The target is a Streptomyces tRNA(Ile)-lysidine synthase substrate-binding domain-containing protein, possibly just one domain of it.

Target sequence: MLPAAVRRRVLRRACVAAGSPPGSLFARHIEEVDRLVTDWHGQGTINLPGRVEVRRRCGNLVIRRRDEADAEH

Starting nanobody, numbered sequentially along the chain: QVQLVESGGGLVQPGGRLRLSCAASGFTSGILIWQWYRQSPGTERELVAAILASTGVADYGDSVKGRFTISRDNAKTTVYLEMNSLKPEDTATYYCSAIIGSSPYWGRGTQVTVSS

Modelled complex:
């Protein structure tokens, strides 16, 4: 069984690695991200501090910084 | 039906190295999170390492940090555990686990024994 604390720790580290400032990234942000894994209802993109976006797409979790993912600019 | 199959366990001397693999099959949803756990007789399962499939971001248990490396190959739907500087206290059954869709799955485990 995967404990929620371990799962949330990995998710938080991934958001920080993608560019979210750790000092601005609170438990409520990680809980919202975690619900994409544990309580999926078709939720839209979650916007986190540092222009980091998290979404679930085709059954996958995608974590990216907006300015890194868009070559249209 | 989802299956997780570990391989690469065995008997190794202290200071040695091993590479574990775990391949997933039979899934219809994406693999979100891979994990390695281990358990010795009479103890609770211990988190060894975890990795997000999409980003490759990883985290480790304190007892293995700096010695073990988790990685994954999304094209092969496989997770690896590279174990270096092995110690007798690393002796355990190592279990692969993955969150696929919204459900956790577990492999049967592979034995690692570190002994002279």

All structures and binding outcomes here are computed rather than measured.

## Candidate 1: V57I

With V57I, the binder is predicted to bind about as before. In CDR2, isoleucine lies against target Arg13 and Ala14 just as valine does, so the extra carbon finds no new partner. The starting design remains the parent.

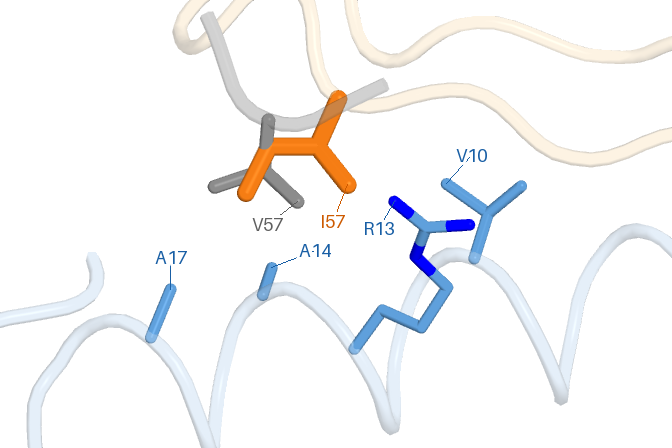
V57I beside target Val10, Arg13, Ala14 and Ala17, with the old side chain gray, the new one orange and the target's residues blue. In every panel, a dashed line is a polar contact in that particular model; only those that persist from model to model count as bonds in the text.

## Candidate 2: G30S+I33F

Given G30S+I33F in CDR1, predicted binding rises sharply. Ile33 meets only target Arg7, whereas Phe33 also reaches Leu2, Val10, Leu11 and Val37, a hydrophobic patch well suited to an aromatic ring. Ser30 hydrogen-bonds to target Asn60, and binder Gln35, Leu47 and Ala50 gain contacts with target Leu2. This candidate cannot apportion the credit between the changes, and both enter the new parent.

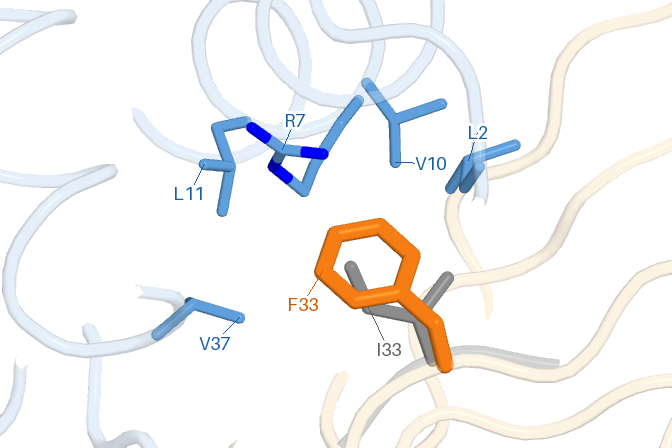
I33F among target Leu2, Arg7, Val10, Leu11 and Val37.

## Candidate 3: A58H

Once A58H is introduced, the modelled interaction weakens. This CDR2 residue hydrogen-bonds to target Arg13 through its backbone, which histidine does equally well. Elsewhere, binder Phe33 and Gln35 lose touch with target Leu2, so the larger side chain may shift the binder slightly. Ala58 stays.

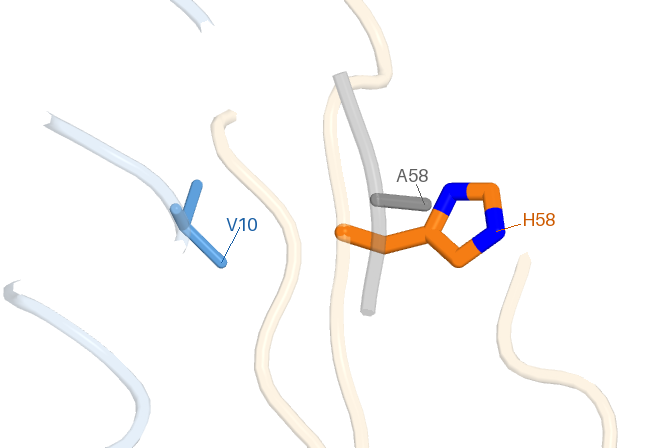
A58H near target Val10.

## Candidate 4: L32R+F33L

As for L32R+F33L, the binder is expected to hold far more loosely, and no reliable arrangement of the complex emerges. In the parent, Leu32 rests against target Val37 and Asn60 while Phe33 covers the hydrophobic patch. Either the added charge or the missing ring could be responsible, and neither change is kept.

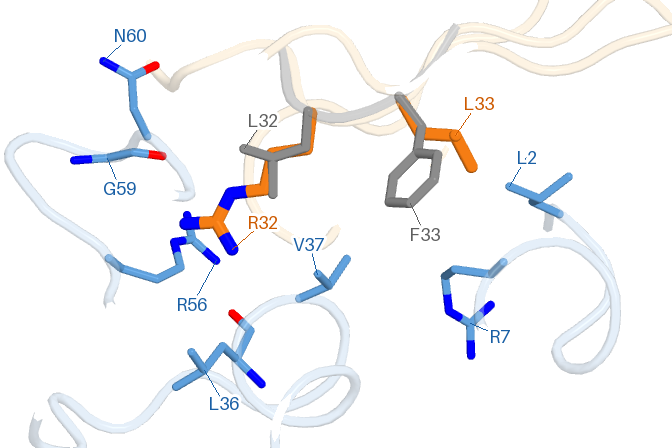
L32R+F33L laid onto the parent's pose, with target Leu2, Arg7, Leu36, Val37, Arg56, Gly59 and Asn60.

## Candidate 5: L32R

On its own, L32R greatly reduces predicted binding, again leaving the binder without a dependable placement. This change is therefore enough to account for the previous result. A long, positive side chain probably fits poorly beside target Val37, with target Arg56 also nearby. The parent stands.

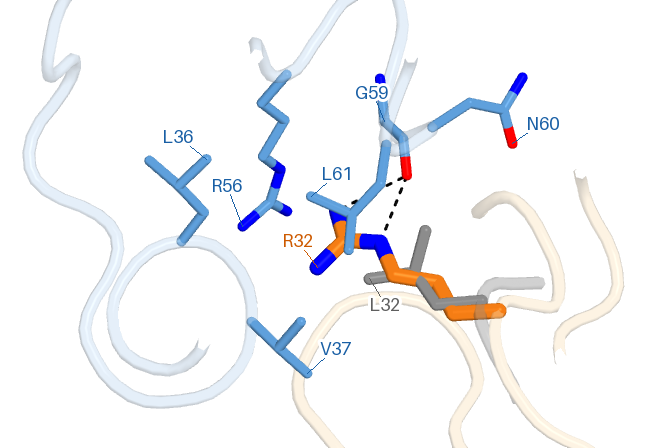
L32R with target Leu36, Val37, Arg56, Gly59, Asn60 and Leu61.

## Candidate 6: F33L

With F33L alone, the binder is predicted to bind less avidly. Leu33 retains only target Arg7, much like the original isoleucine, and the contacts that appeared between neighbouring binder residues and target Leu2 are lost. Hydrophobicity alone seems insufficient without the ring's reach and flat shape. Phe33 stays.

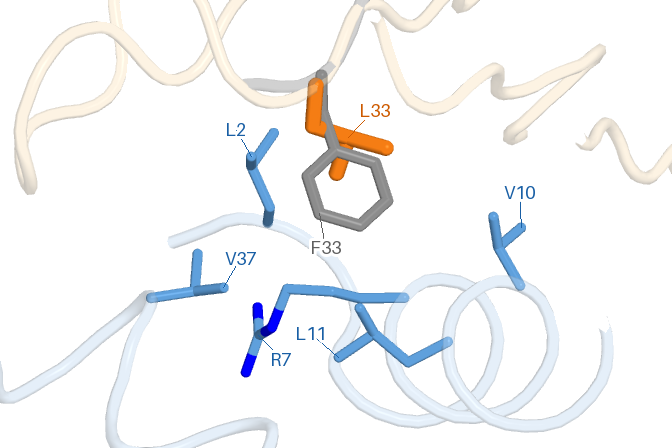
F33L among target Leu2, Arg7, Val10, Leu11 and Val37.

## Candidate 7: F33G+Q35L

Given F33G+Q35L, computed binding drops steeply, and the model cannot place the binder with confidence. Glycine removes the ring from the hydrophobic patch, while leucine cannot make Gln35's hydrogen bond to the backbone of target Leu2. Either could contribute, and both are discarded.

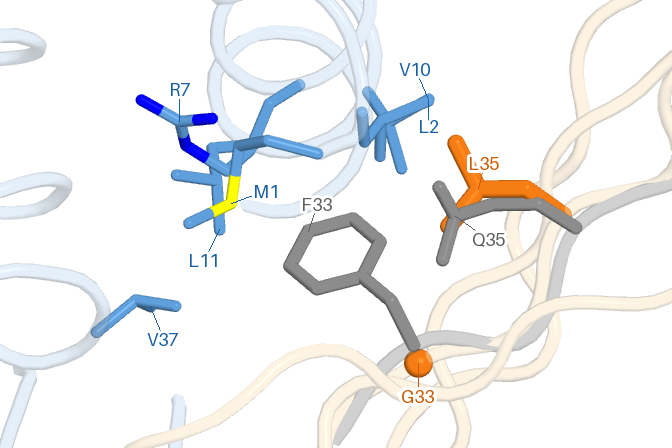
F33G+Q35L laid onto the parent's pose, with target Met1, Leu2, Arg7, Val10, Leu11 and Val37.

## Candidate 8: L32Q

Once L32Q is introduced, the predicted interaction strengthens. Glutamine keeps leucine's contact with target Val37 and trades the one with Asn60 for a hydrogen bond to the backbone of target Gly59. A neutral amide appears to suit this partly polar spot, offering a hydrogen bond without arginine's length or charge. This becomes the parent.

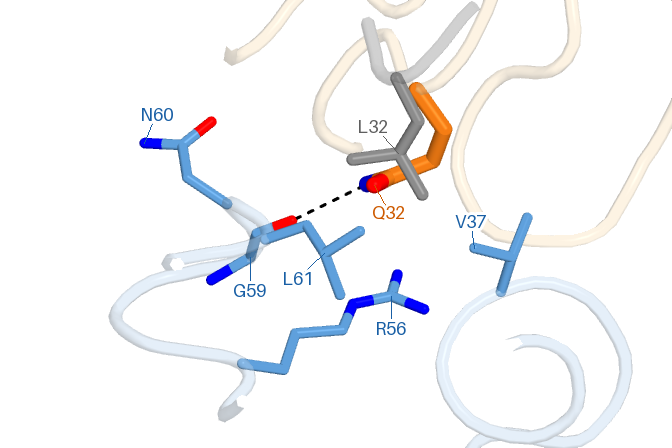
L32Q with target Val37, Arg56, Gly59, Asn60 and Leu61.

## Candidate 9: D59Y

With D59Y, the binder is expected to hold far more loosely, and its position becomes uncertain. Asp59 in CDR2 forms salt bridges with target Arg9 and Arg13. Tyrosine gives these up and puts a bulky ring where a small polar group probably fits better. It is not carried forward.

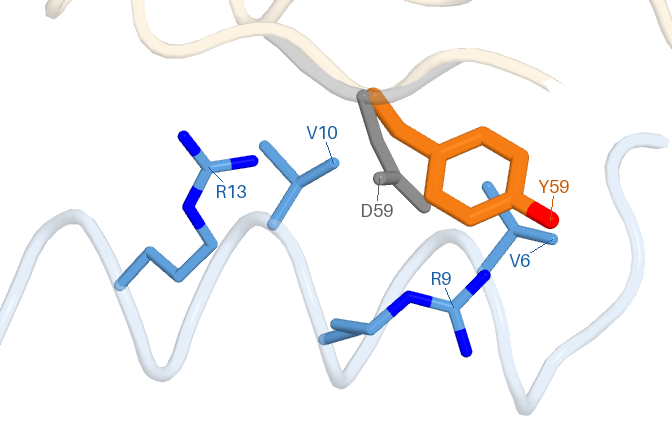
D59Y laid onto the parent's pose, with target Val6, Arg9, Val10 and Arg13.

## Candidate 10: S102E

In this binder, S102E leaves predicted binding about level. Ser102 in CDR3 hydrogen-bonds to the backbone of target Val37 and touches Thr38. Glutamate instead lies against target Trp40 and forms a salt bridge with Arg56. The exchange seems roughly even, and the parent is unchanged.

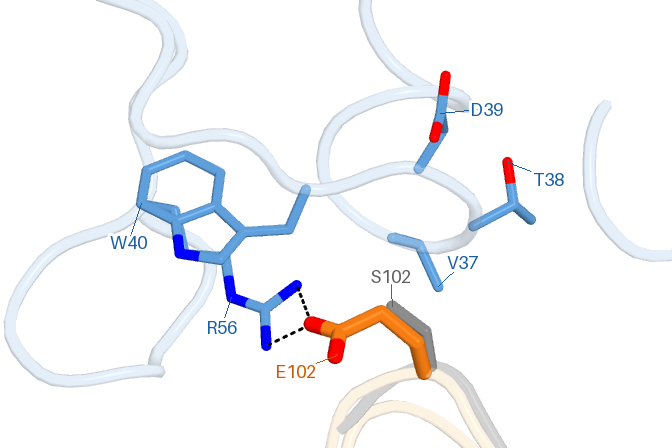
S102E with target Val37, Thr38, Asp39, Trp40 and Arg56.

## Candidate 11: D59N+S102G

With D59N+S102G, the binder is predicted to bind more avidly. Asn59 replaces the salt bridges to target Arg9 and Arg13 with hydrogen bonds and adds contact with Val6. Gly102 gives up serine's hydrogen bond and only grazes target Val37. Meanwhile, binder Ser30 gains hydrogen bonds to the backbone of target Cys58, and Phe33 loses contact with Val37. Neither change can be credited alone, but a negative charge at binder position 59 appears dispensable. Both join the parent.

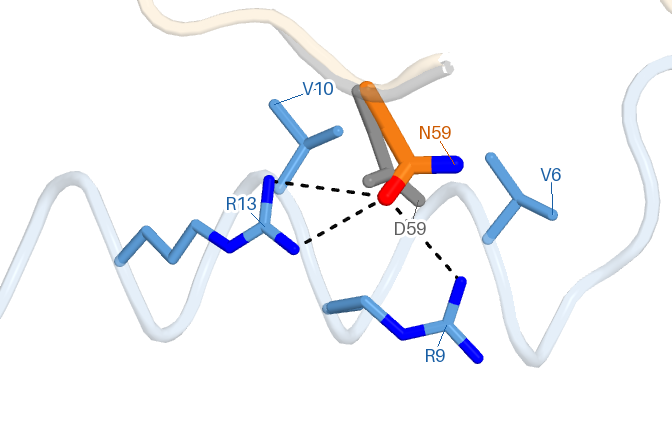
D59N with target Val6, Arg9, Val10 and Arg13.

## Candidate 12: S30T+F33W

Given S30T+F33W, predicted binding falls steeply, with no trustworthy model of the complex. Threonine adds a branch where Ser30 sits close against the target's Cys58–Gly59 loop, and tryptophan may be too large for the patch that Phe33 covers. These explanations cannot be separated, and neither change is kept.

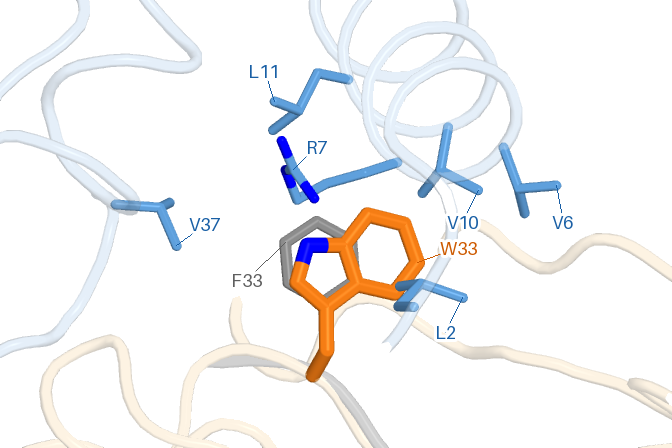
F33W laid onto the parent's pose, with target Leu2, Val6, Arg7, Val10, Leu11 and Val37.

## Candidate 13: F33Y+G102R

Once F33Y+G102R is introduced, the modelled interaction weakens greatly and the binder finds no convincing position. Tyrosine could push a hydroxyl toward target Leu2, Val10 or Leu11, while arginine at 102 brings positive charge near target Arg56, glutamate's partner in candidate 10. Either might be at fault, and the parent stands.

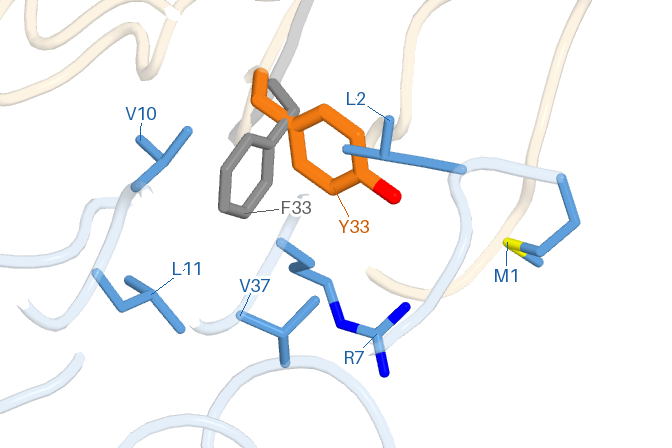
F33Y laid onto the parent's pose, with target Met1, Leu2, Arg7, Val10, Leu11 and Val37.

## Candidate 14: V57I

With V57I on the current parent, the binder is expected to hold more tightly. Both valine and isoleucine now touch target Val10 as well as Arg13 and Ala14, so the contacts alone do not explain the gain. Perhaps the intervening changes seat CDR2 where the extra carbon fills space that it could not in candidate 1. Ile57 is carried forward.

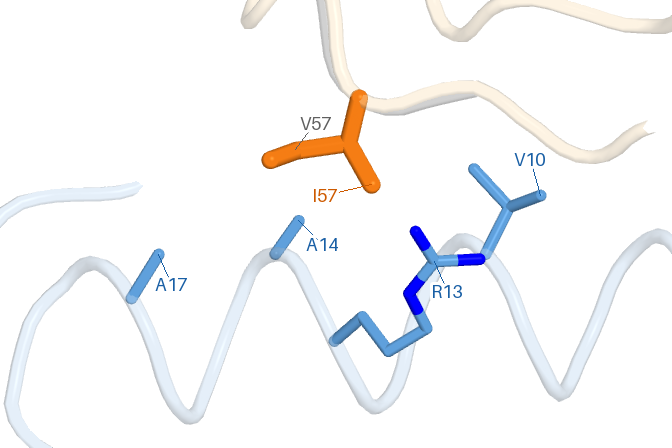
V57I beside target Val10, Arg13, Ala14 and Ala17.

## Candidate 15: T55A

In this binder, T55A makes little difference to predicted binding. Thr55 in CDR2 merely brushes target Ala14 and Ile63, and alanine keeps a faint contact with Ala14. This position at the rim seems to contribute little, and Thr55 stays.

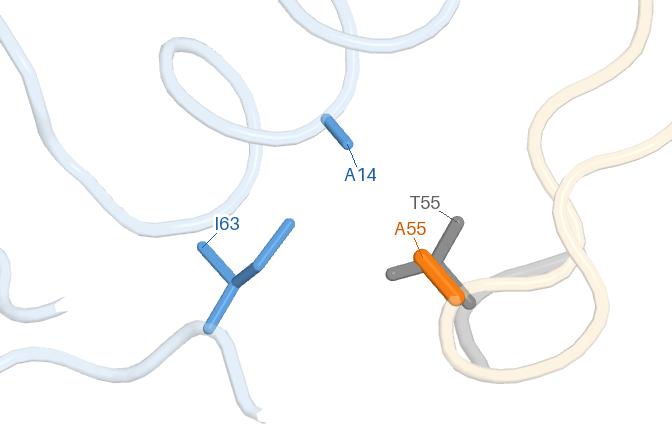
T55A near target Ala14 and Ile63.

## Candidate 16: S29E

With S29E, the binder is expected to bind more avidly. Ser29 in CDR1 hydrogen-bonds to the backbone of target Cys58. Glutamate instead lies along target Cys58 and Gly59 and forms a salt bridge with Arg56, which probably outweighs both that lost bond and binder Ser30's lost contact with Gly59. This becomes the parent.

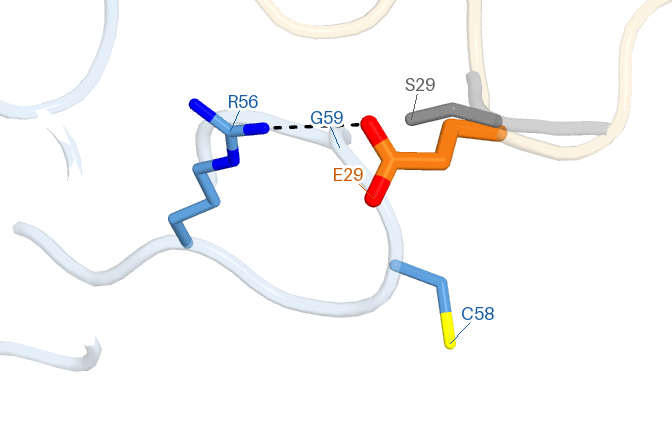
S29E with target Arg56, Cys58 and Gly59.

## Candidate 17: N59R

Given N59R, computed binding drops sharply, and the binder can no longer be placed reliably. In the parent, Asn59 rests against target Val6, close to Arg9 and Arg13. Arginine probably brings both crowding and charge repulsion, consistent with a site that accepts aspartate and asparagine but not tyrosine. Asn59 stays.

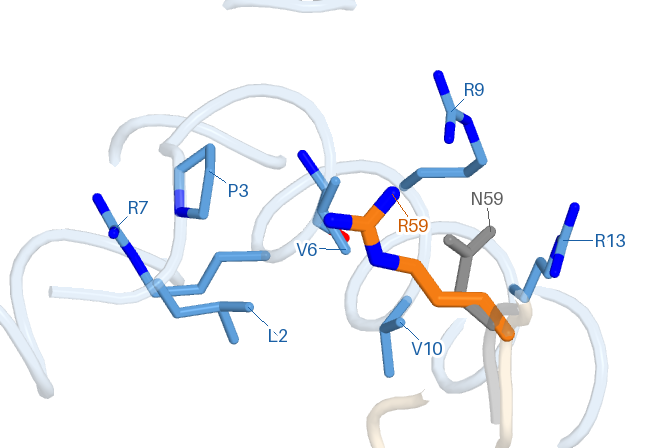
N59R laid onto the parent's pose, with target Leu2, Pro3, Val6, Arg7, Arg9, Val10 and Arg13.

## What the predictions favor

The best design is candidate 16, which carries S29E+G30S+L32Q+I33F+V57I+D59N+S102G. It is predicted to bind far better than the starting nanobody, with a confidently modelled interface.

Final sequence: QVQLVESGGGLVQPGGRLRLSCAASGFTESIQFWQWYRQSPGTERELVAAILASTGIANYGDSVKGRFTISRDNAKTTVYLEMNSLKPEDTATYYCSAIIGGSPYWGRGTQVTVSS

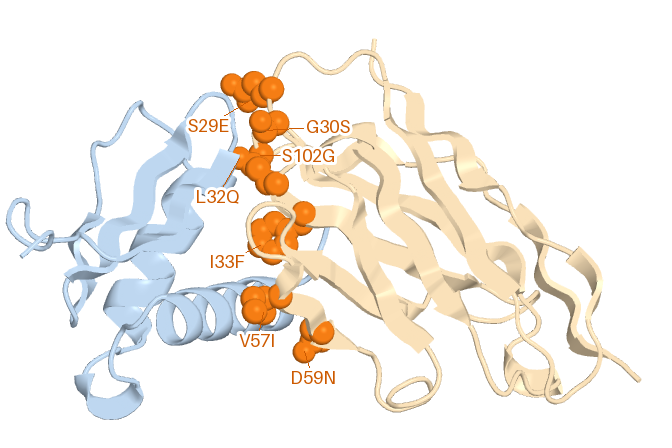
The whole final complex, with the target pale blue, the binder pale orange and the side chains that differ from the start as orange spheres.

The predictions favor phenylalanine at binder position 33, set against target Leu2, Arg7, Val10 and Leu11, with binder Gln35, Leu47, Ala50 and Ile99 also gathered around Leu2. Along the target's Arg56–Asn60 stretch, they favor polar CDR1 residues: an acid at 29 for the salt bridge, a small serine at 30 and a neutral amide at 32 for backbone hydrogen bonds. Against the helix bearing target Val6, Val10 and Arg13, they favor isoleucine at binder position 57 once the other changes are present, alanine at 58 and a compact polar residue at 59. Binder position 55 tolerates alanine, and 102 accepts serine, glutamate or glycine.

The changes to avoid are arginine at 32 or 59 against this arginine-rich target, tyrosine at 59, histidine at 58 and a smaller aliphatic residue at 33. Tryptophan, tyrosine and glycine at 33 also fare badly in the predictions, though each is tested only alongside another change.